The starting design is a 71-residue minibinder of three helices, modelled against a Sel1 repeat-containing protein, or possibly a single domain of it. Every structure here is computed, and every statement about binding is a prediction drawn from a modelled interface rather than a measurement.

Target sequence: MADMEEKIQYMLDLCEQGDPDACALMGKELFFGWNLKQDLDKAFRYLTVAAECGHDLSQFLLGSMYGSGRGTEKNPELAYKWFLAAAEQGIAEAMYNVACYLMGKGGEEDRALAKEWLVKSANAGYDSAYDMLSDLDD

Starting binder sequence: MFRELREGINLNTPKAKKVRKKMKKAYKKQLRERVEAYGGDEDLVEEMIEESDQIIDLLVEDELIFLEILS

Predicted structure:
Amino acid sequence: MADMEEKIQYMLDLCEQGDPDACALMGKELFFGWNLKQDLDKAFRYLTVAAECGHDLSQFLLGSMYGSGRGTEKNPELAYKWFLAAAEQGIAEAMYNVACYLMGKGGEEDRALAKEWLVKSANAGYDSAYDMLSDLDD
Amino acid sequence: MFRELREGINLNTPKAKKVRKKMKKAYKKQLRERVEAYGGDEDLVEEMIEESDQIIDLLVEDELIFLEILS
Repeated sequence: MADMEEKIQYMLDLCEQGDPDACALMGKELFFGWNLKQDLDKAFRYLTVAAECGHDLSQFLLGSMYGSGRGTEKNPELAYKWFLAAAEQGIAEAMYNVACYLMGKGGEEDRALAKEWLVKSANAGYDSAYDMLSDLDD
Repeated sequence: MFRELREGINLNTPKAKKVRKKMKKAYKKQLRERVEAYGGDEDLVEEMIEESDQIIDLLVEDELIFLEILS
């Protein structure tokens, strides 16, 4: 109990030092508030460090934070940036989110690229991508 | 240390299955908050959570590492 609190503080200290593995783990904990009290300001800071170092779940969560304005000002362009990074690492829901963003832009090249991402998302098992591909082929 | 812990993660143990149930519940709560902010309803939340196994598995891996560090 006291030992667990000391280990948690050690991990938070690593986060303040910029350790990307600690930032990924503690950023997630602070984002969800399951084992620790939720702290979206710290979650944003720590998940940003982890995402910049290539951590796929952290890239996805950071994209979600920008897209919804949780822990940071809402920014769809940065949400797209981070969802794209996660999608390039194989996160199927991020591929779907990238496609949705591109569809919303409305350009012919954007729609073609969105379709490519939907195929990848569907092949990775994200079933909503099948539905959207079917609609596009009508 | 983190790399070695991650290499030892087994998602098919009874412990991992318990963590998975908790992580799915936690993710569903966050998903509900996002969907409600978007103007969606509980039916959409239920649909999306059933498509979220990949994210939930990533959450479980990181949670198992976190719990091992605390052990």

The binder's third helix makes most of the contacts, running from the target's Tyr126 and Ser128, past Phe60 and Leu57, to Met4 and Ile8. The second helix lies against the target's Phe31, Phe32 and Trp34 and reaches Glu93, while the first touches near Leu25. Each candidate is made from, and compared with, the best design so far, called the parent sequence.

With M23R and E63H on the binder, predicted binding falls far below that of the parent sequence. Arg23 keeps methionine's contact with the target's Trp34 and pairs with Glu29, but brings a positive charge near Lys28. His63 hydrogen-bonds to Glu29, giving up glutamate's salt bridge to Lys28 and its contacts with Trp34 and Asn35. Both changes plausibly disfavor the surroundings of Lys28, and neither is kept.

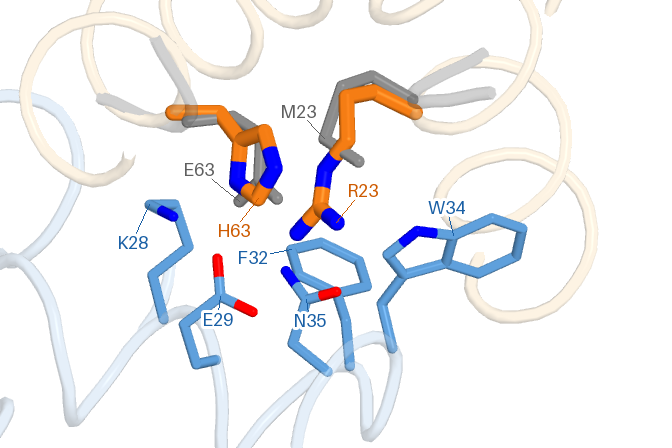
E63H and M23R near the target's Lys28, Glu29 and Trp34, with old side chains gray, new ones orange and target residues blue. The close-ups each come from a single predicted structure, whose polar contacts are dashed; some don't hold up in repeat predictions, and the text doesn't count them.

L59E registers as a predicted loss of affinity. In the third helix, Leu59 rests against the target's Lys28, Phe32 and Leu57; glutamate retains only the latter two. A carboxylate is probably costly to bury against these nonpolar side chains, and leucine stays.

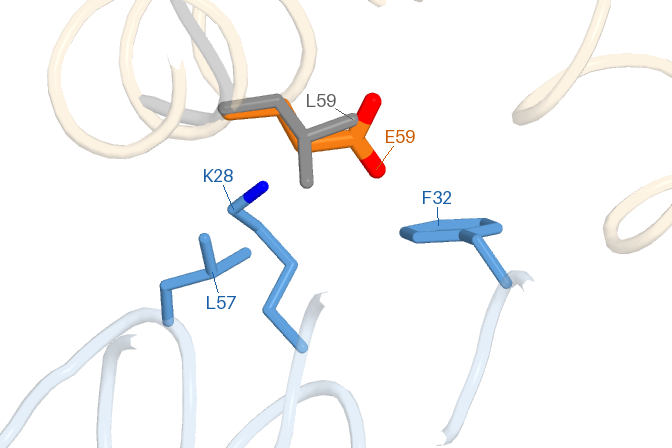
L59E beside the target's Lys28, Phe32 and Leu57.

For L59R with E63R, modelled binding deteriorates sharply. The complex cannot be placed with confidence, so the new contacts are unknown. Replacing a nonpolar anchor and the acidic partner of the target's Lys28 with positive charges may be responsible, and the pair is discarded.

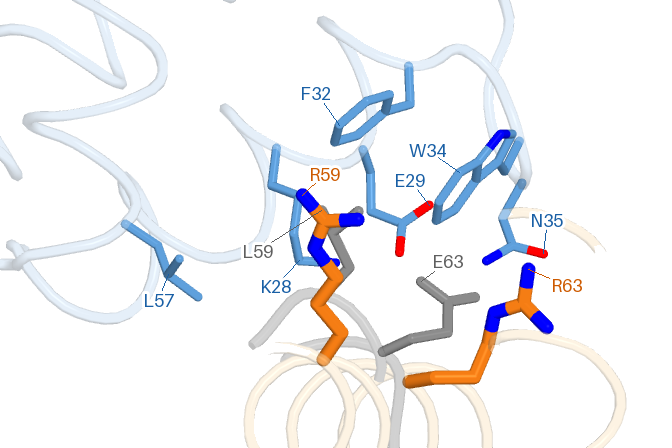
E63R and L59R with the target's Lys28, Glu29, Phe32 and Leu57.

If we introduce Y27G and R34K into the second helix, we expect looser binding. Tyr27 lay against the target's Phe32, and Arg34 bonded to Ser64 and Glu93; neither replacement holds a stable contact. Glycine removes the ring and tends to destabilize helices, while lysine lacks arginine's broad hydrogen-bonding group. Either could explain the decline, and the parent sequence stands.

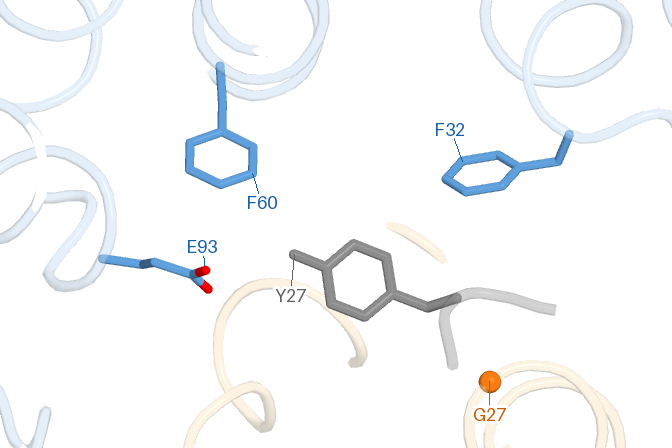
Y27G near the target's Phe32, Phe60 and Glu93.

Modelling Y27K with E63N suggests poorer binding. Lys27 exchanges the ring contact with the target's Phe32 for a salt bridge to Glu93, while Asn63 bonds to Glu29 in place of Lys28 and Asn35. The new polar links apparently do not repay what is lost, and both substitutions are dropped.

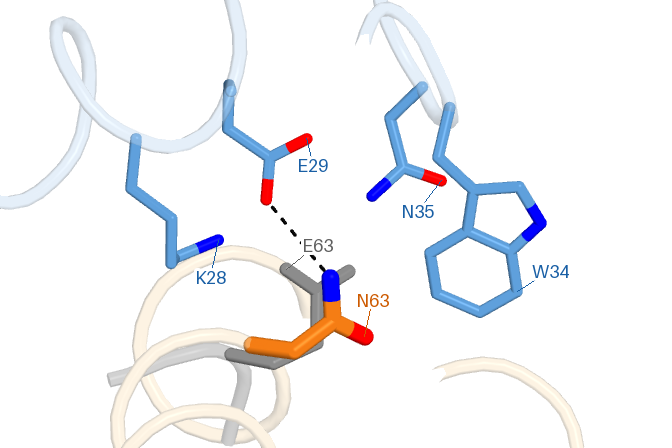
E63N among the target's Lys28, Glu29, Trp34 and Asn35.

Together, M23I and D62N have little effect on predicted binding. Ile23 touches the target's Trp34 as methionine did. Asn62 stays against Leu25 and Lys28, adding contact with Leu57 and a hydrogen bond to the lysine. The charge at binder position 62 seems dispensable in this pairing, but the parent sequence is retained.

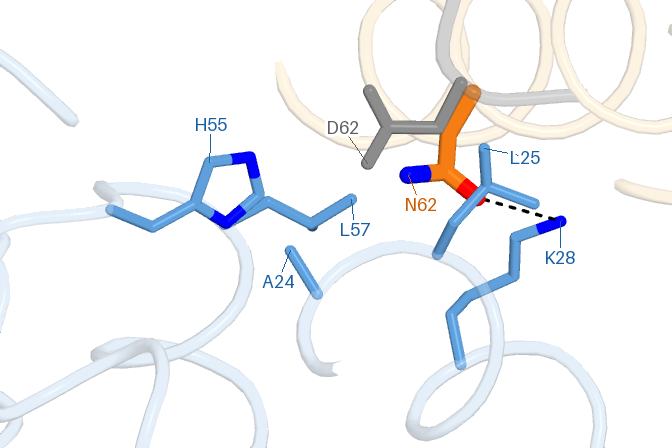
D62N beside the target's Leu25, Lys28 and Leu57.

K22L and E63F bring predicted binding down. Leu22 preserves lysine's contact with the target's Trp34, and Phe63 lies against Trp34 and Asn35 without glutamate's salt bridge or hydrogen bond. The missing polar links are the likelier cause, although the pairing leaves this uncertain. Neither change is kept.

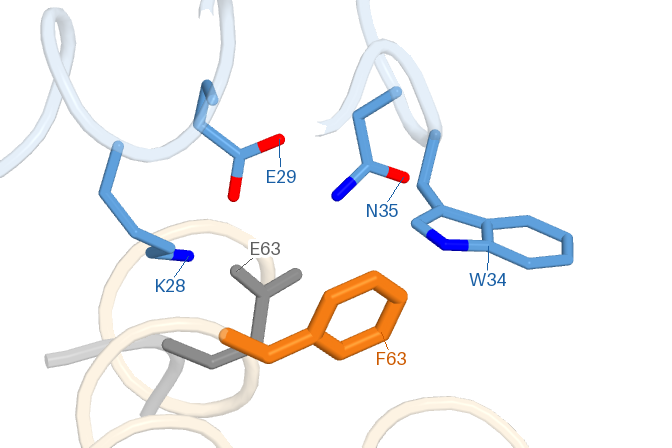
E63F near the target's Lys28, Trp34 and Asn35.

I69L appears roughly neutral for predicted affinity. Near the end of the third helix, leucine meets the target's Met11 just as isoleucine does, suggesting that the exact branching matters little. Isoleucine remains.

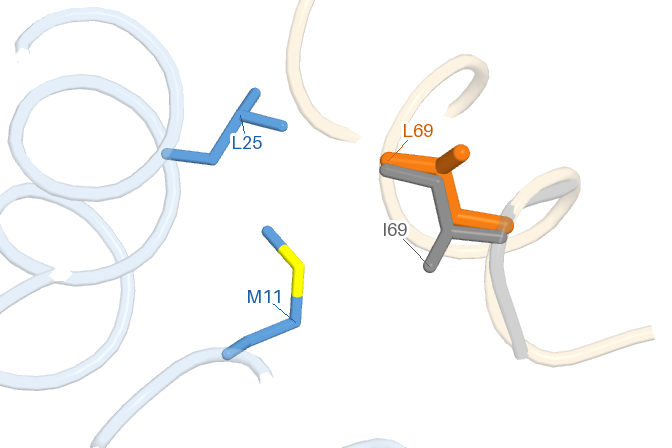
I69L with the target's Met11 and Leu25.

For I65T, computed binding persists about unchanged. Threonine is smaller and more polar than isoleucine, yet still touches the target's Leu25. This third-helix position seems to tolerate some polarity, though the substitution is not adopted.

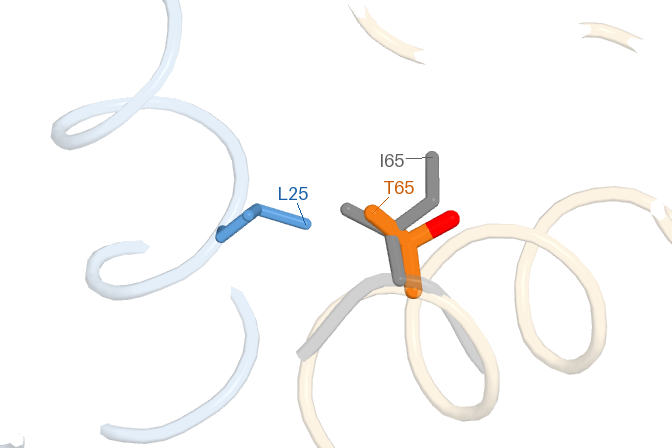
I65T beside the target's Leu25.

If we make K22H and Q54P, the model gives looser binding. His22 loses steady contact with the target's Trp34. Pro54 gives up glutamine's contact with Ile91 and its hydrogen bonds to the backbone of Gly90 and Ala92, and may also distort the third helix. The parent sequence stands.

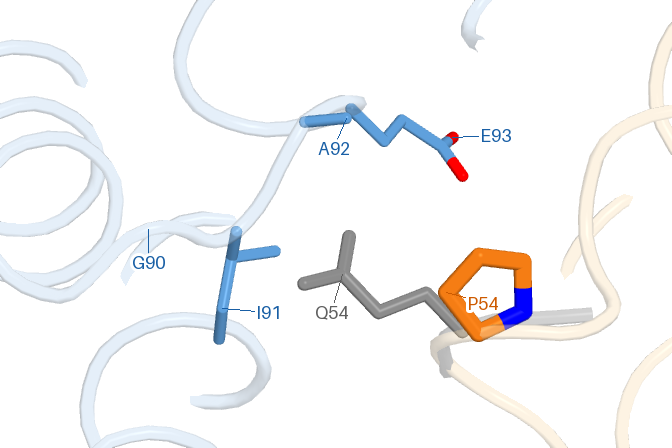
Q54P near the target's Gly90, Ile91 and Ala92.

Evaluating Q30S suggests better binding in the model. In the second helix, Gln30 touched the target's Phe31 and Phe32 and bonded to Arg70; serine keeps only Phe31. However, the binder's Glu33, Arg34 and Ala37 now settle against the target's Arg70, Ser64 and Ser68, respectively. The smaller side chain may let the helix sit closer, and Q30S enters the parent sequence.

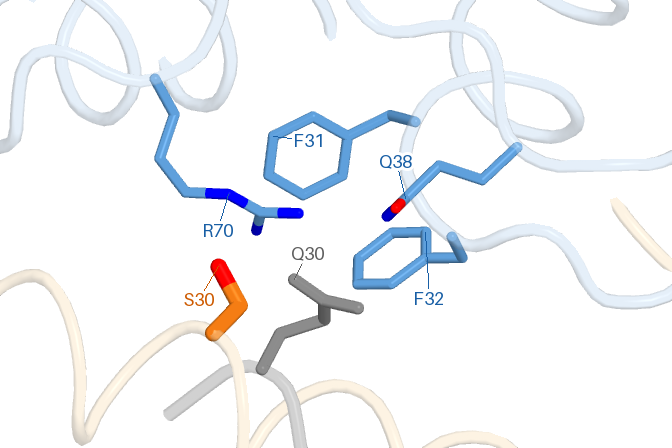
Q30S with the target's Phe31, Phe32 and Arg70.

When introduced together, A26L and E51D improve predicted binding. Leu26 offers more nonpolar surface than alanine to the target's Phe32 and Trp34, and the binder's Val19 and Met23 gain contacts with those rings. Asp51 retains glutamate's hydrogen bonds to Asp127 and Ser128, although its charge lies close to that of Asp127. Fuller coverage of the rings is a plausible explanation, and both substitutions are carried forward.

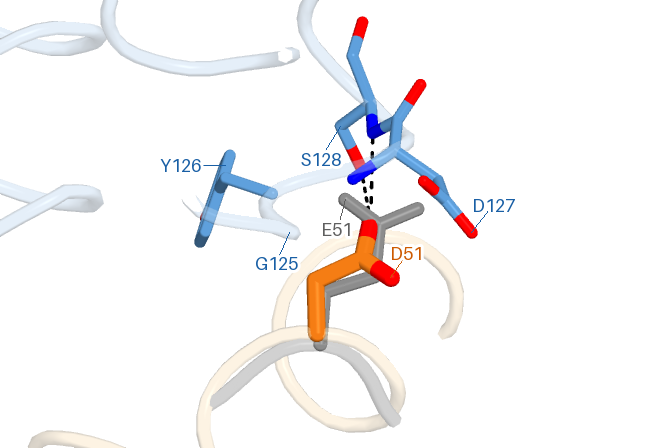
E51D beside the target's Tyr126, Asp127 and Ser128.

With F2L and K22V, predicted binding rises above the parent sequence. Leu2 keeps the target's Asp21 and Leu25 but trades phenylalanine's contacts with Met11 and Ala22 for His55, while Val22 continues to touch Trp34. The binder's Arg3 now reaches the target's Asp56 and Gln89, and Arg6 forms a salt bridge with Asp56. The first helix may have found a better seat, though neither substitution can be credited alone. Both are kept.

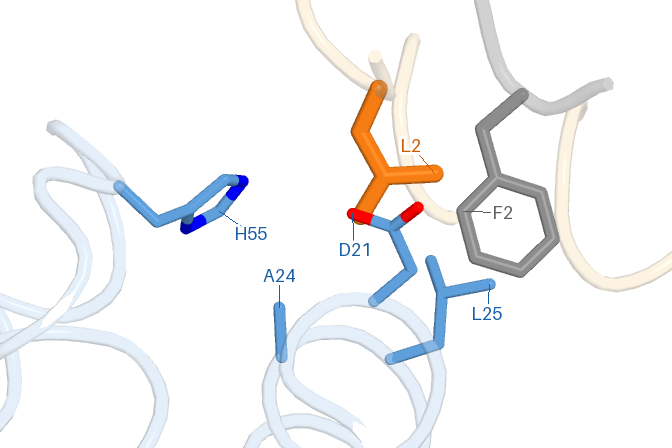
F2L near the target's Asp21, Leu25 and His55, with the old binder laid onto the new pose.

Y38F looks to make little difference to predicted affinity. By now Tyr38, in the second helix, touches the target's Gly67 and Lys74; phenylalanine keeps only Gly67. The hydroxyl seems to contribute little, and tyrosine stays.

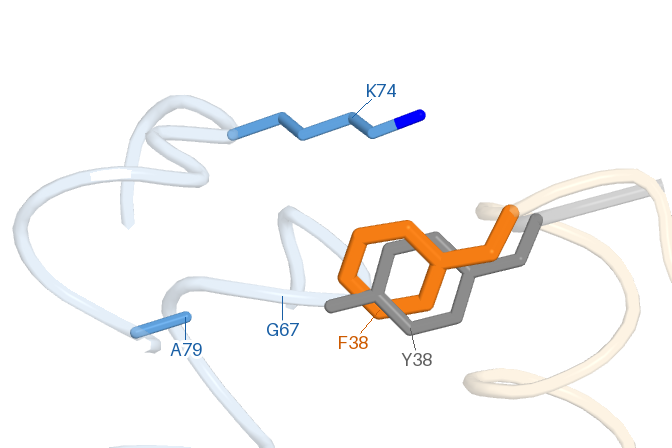
Y38F with the target's Gly67 and Lys74.

For I55V with I69E, modelled binding holds about level. Val55 keeps the target's Phe60 and meets Glu93 but leaves Leu57 and Ile91, while Glu69 only grazes Lys7 and Met11, the latter being isoleucine's former partner. New contacts by the binder's Leu58, Ile65 and Phe66 may compensate. The parent sequence is unchanged.

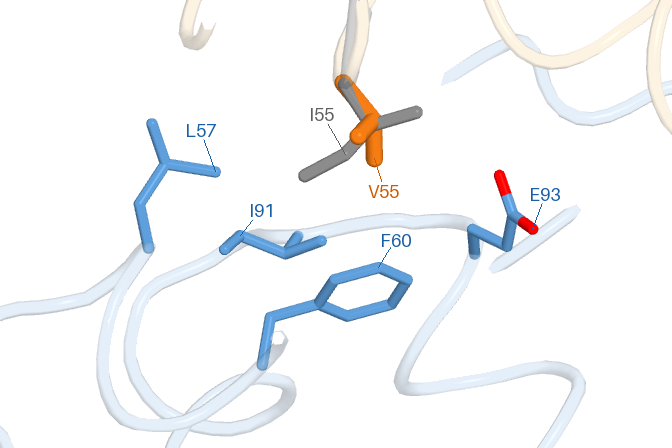
I55V among the target's Leu57, Phe60, Ile91 and Glu93.

If we introduce Y27L and Q54V, looser binding is predicted. In this parent sequence Tyr27 lies against the target's Phe60 and hydrogen-bonds to Glu93, whereas leucine merely brushes Phe32. Val54 makes a backbone hydrogen bond to Glu93 but cannot reproduce glutamine's links to Gly90 and Ala92. Both losses may matter, and the candidate is set aside.

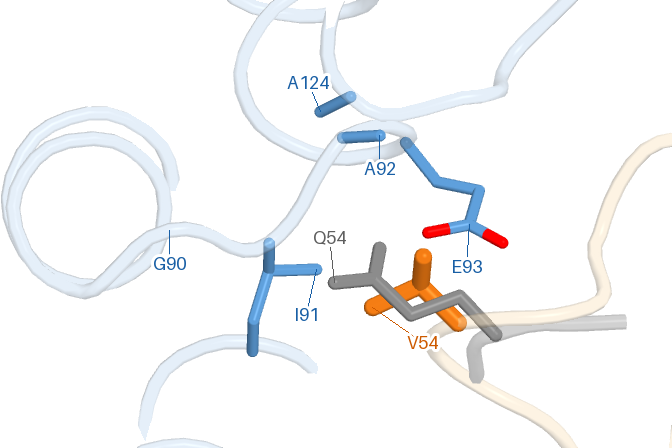
Q54V near the target's Gly90, Ala92 and Glu93.

Modelling Y27R alone suggests poorer binding. Arginine preserves contact with the target's Phe60 and turns the hydrogen bond with Glu93 into a salt bridge, so its own contacts do not explain the result. The binder's Val19 and Met23 lose Trp34 and Phe32, respectively, hinting that the tyrosine ring helps position the second helix. Tyrosine is retained.

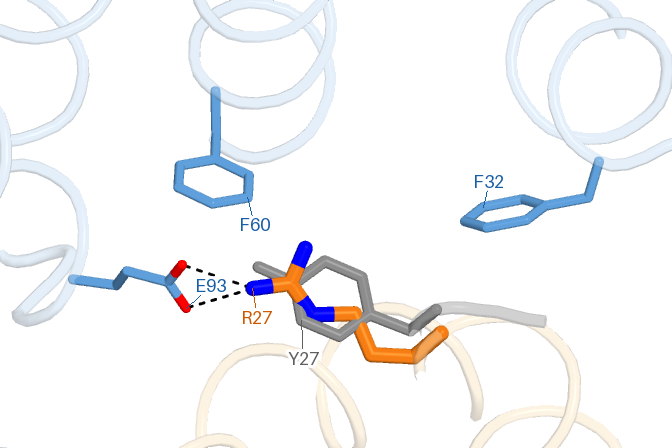
Y27R with the target's Phe32, Phe60 and Glu93.

When introduced into this binder, D51Q leaves predicted binding about the same. Glutamine removes the like charge beside the target's Asp127 and maintains the hydrogen bonds to Ser128, while a few contacts elsewhere are lost. Hydrogen bonding may matter more here than charge, and aspartate stays.

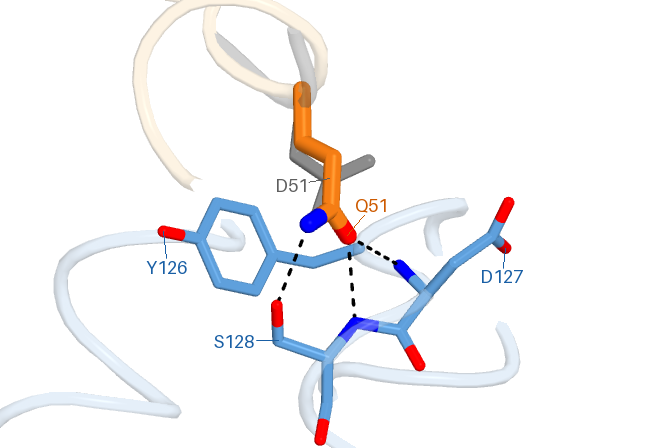
D51Q beside the target's Tyr126, Asp127 and Ser128.

The best design overall carries F2L, K22V, A26L, Q30S and E51D. It is predicted to bind far better than the starting design, with a confidently modelled interface.

Final binder sequence: MLRELREGINLNTPKAKKVRKVMKKLYKKSLRERVEAYGGDEDLVEEMIEDSDQIIDLLVEDELIFLEILS

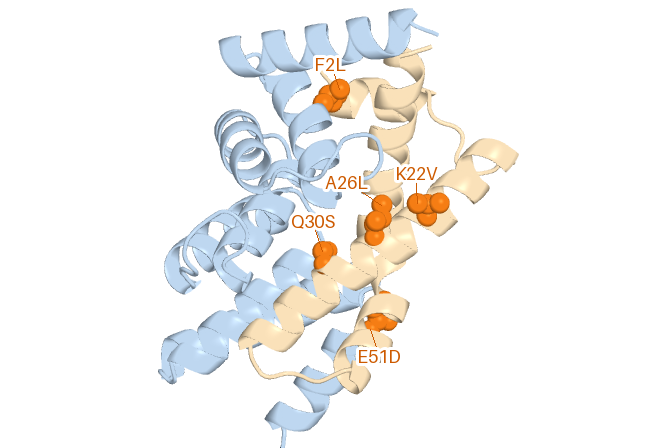
The whole final complex, with the target pale blue, the binder pale orange and the side chains that differ from the start as orange spheres.

The predictions favor a binder that covers the target's Phe32 and Trp34 with nonpolar side chains, here at positions 19, 22, 23 and 26, and sets Leu59 against Phe32 and Leu57. Single substitutions support that leucine, a small residue at 30 and tyrosine at 27, between the target's Phe60 and Glu93. Paired substitutions point less directly to Glu63 for the target's Lys28, Arg34 for Ser64 and Glu93, and Gln54 for the backbone of Gly90 and Ala92. The favored first helix has leucine at 2 and arginines facing the target's Asp56.

Binder position 51 accepts an acid or an amide that can bond to the target's Ser128, and positions 38, 62, 65 and 69 tolerate the changes tried. The predictions argue against charge at 59, added positive charge near the target's Lys28, and giving up the polar links at 34, 54 and 63. They also discourage trading the ring at 27 for a basic side chain, even when a salt bridge results.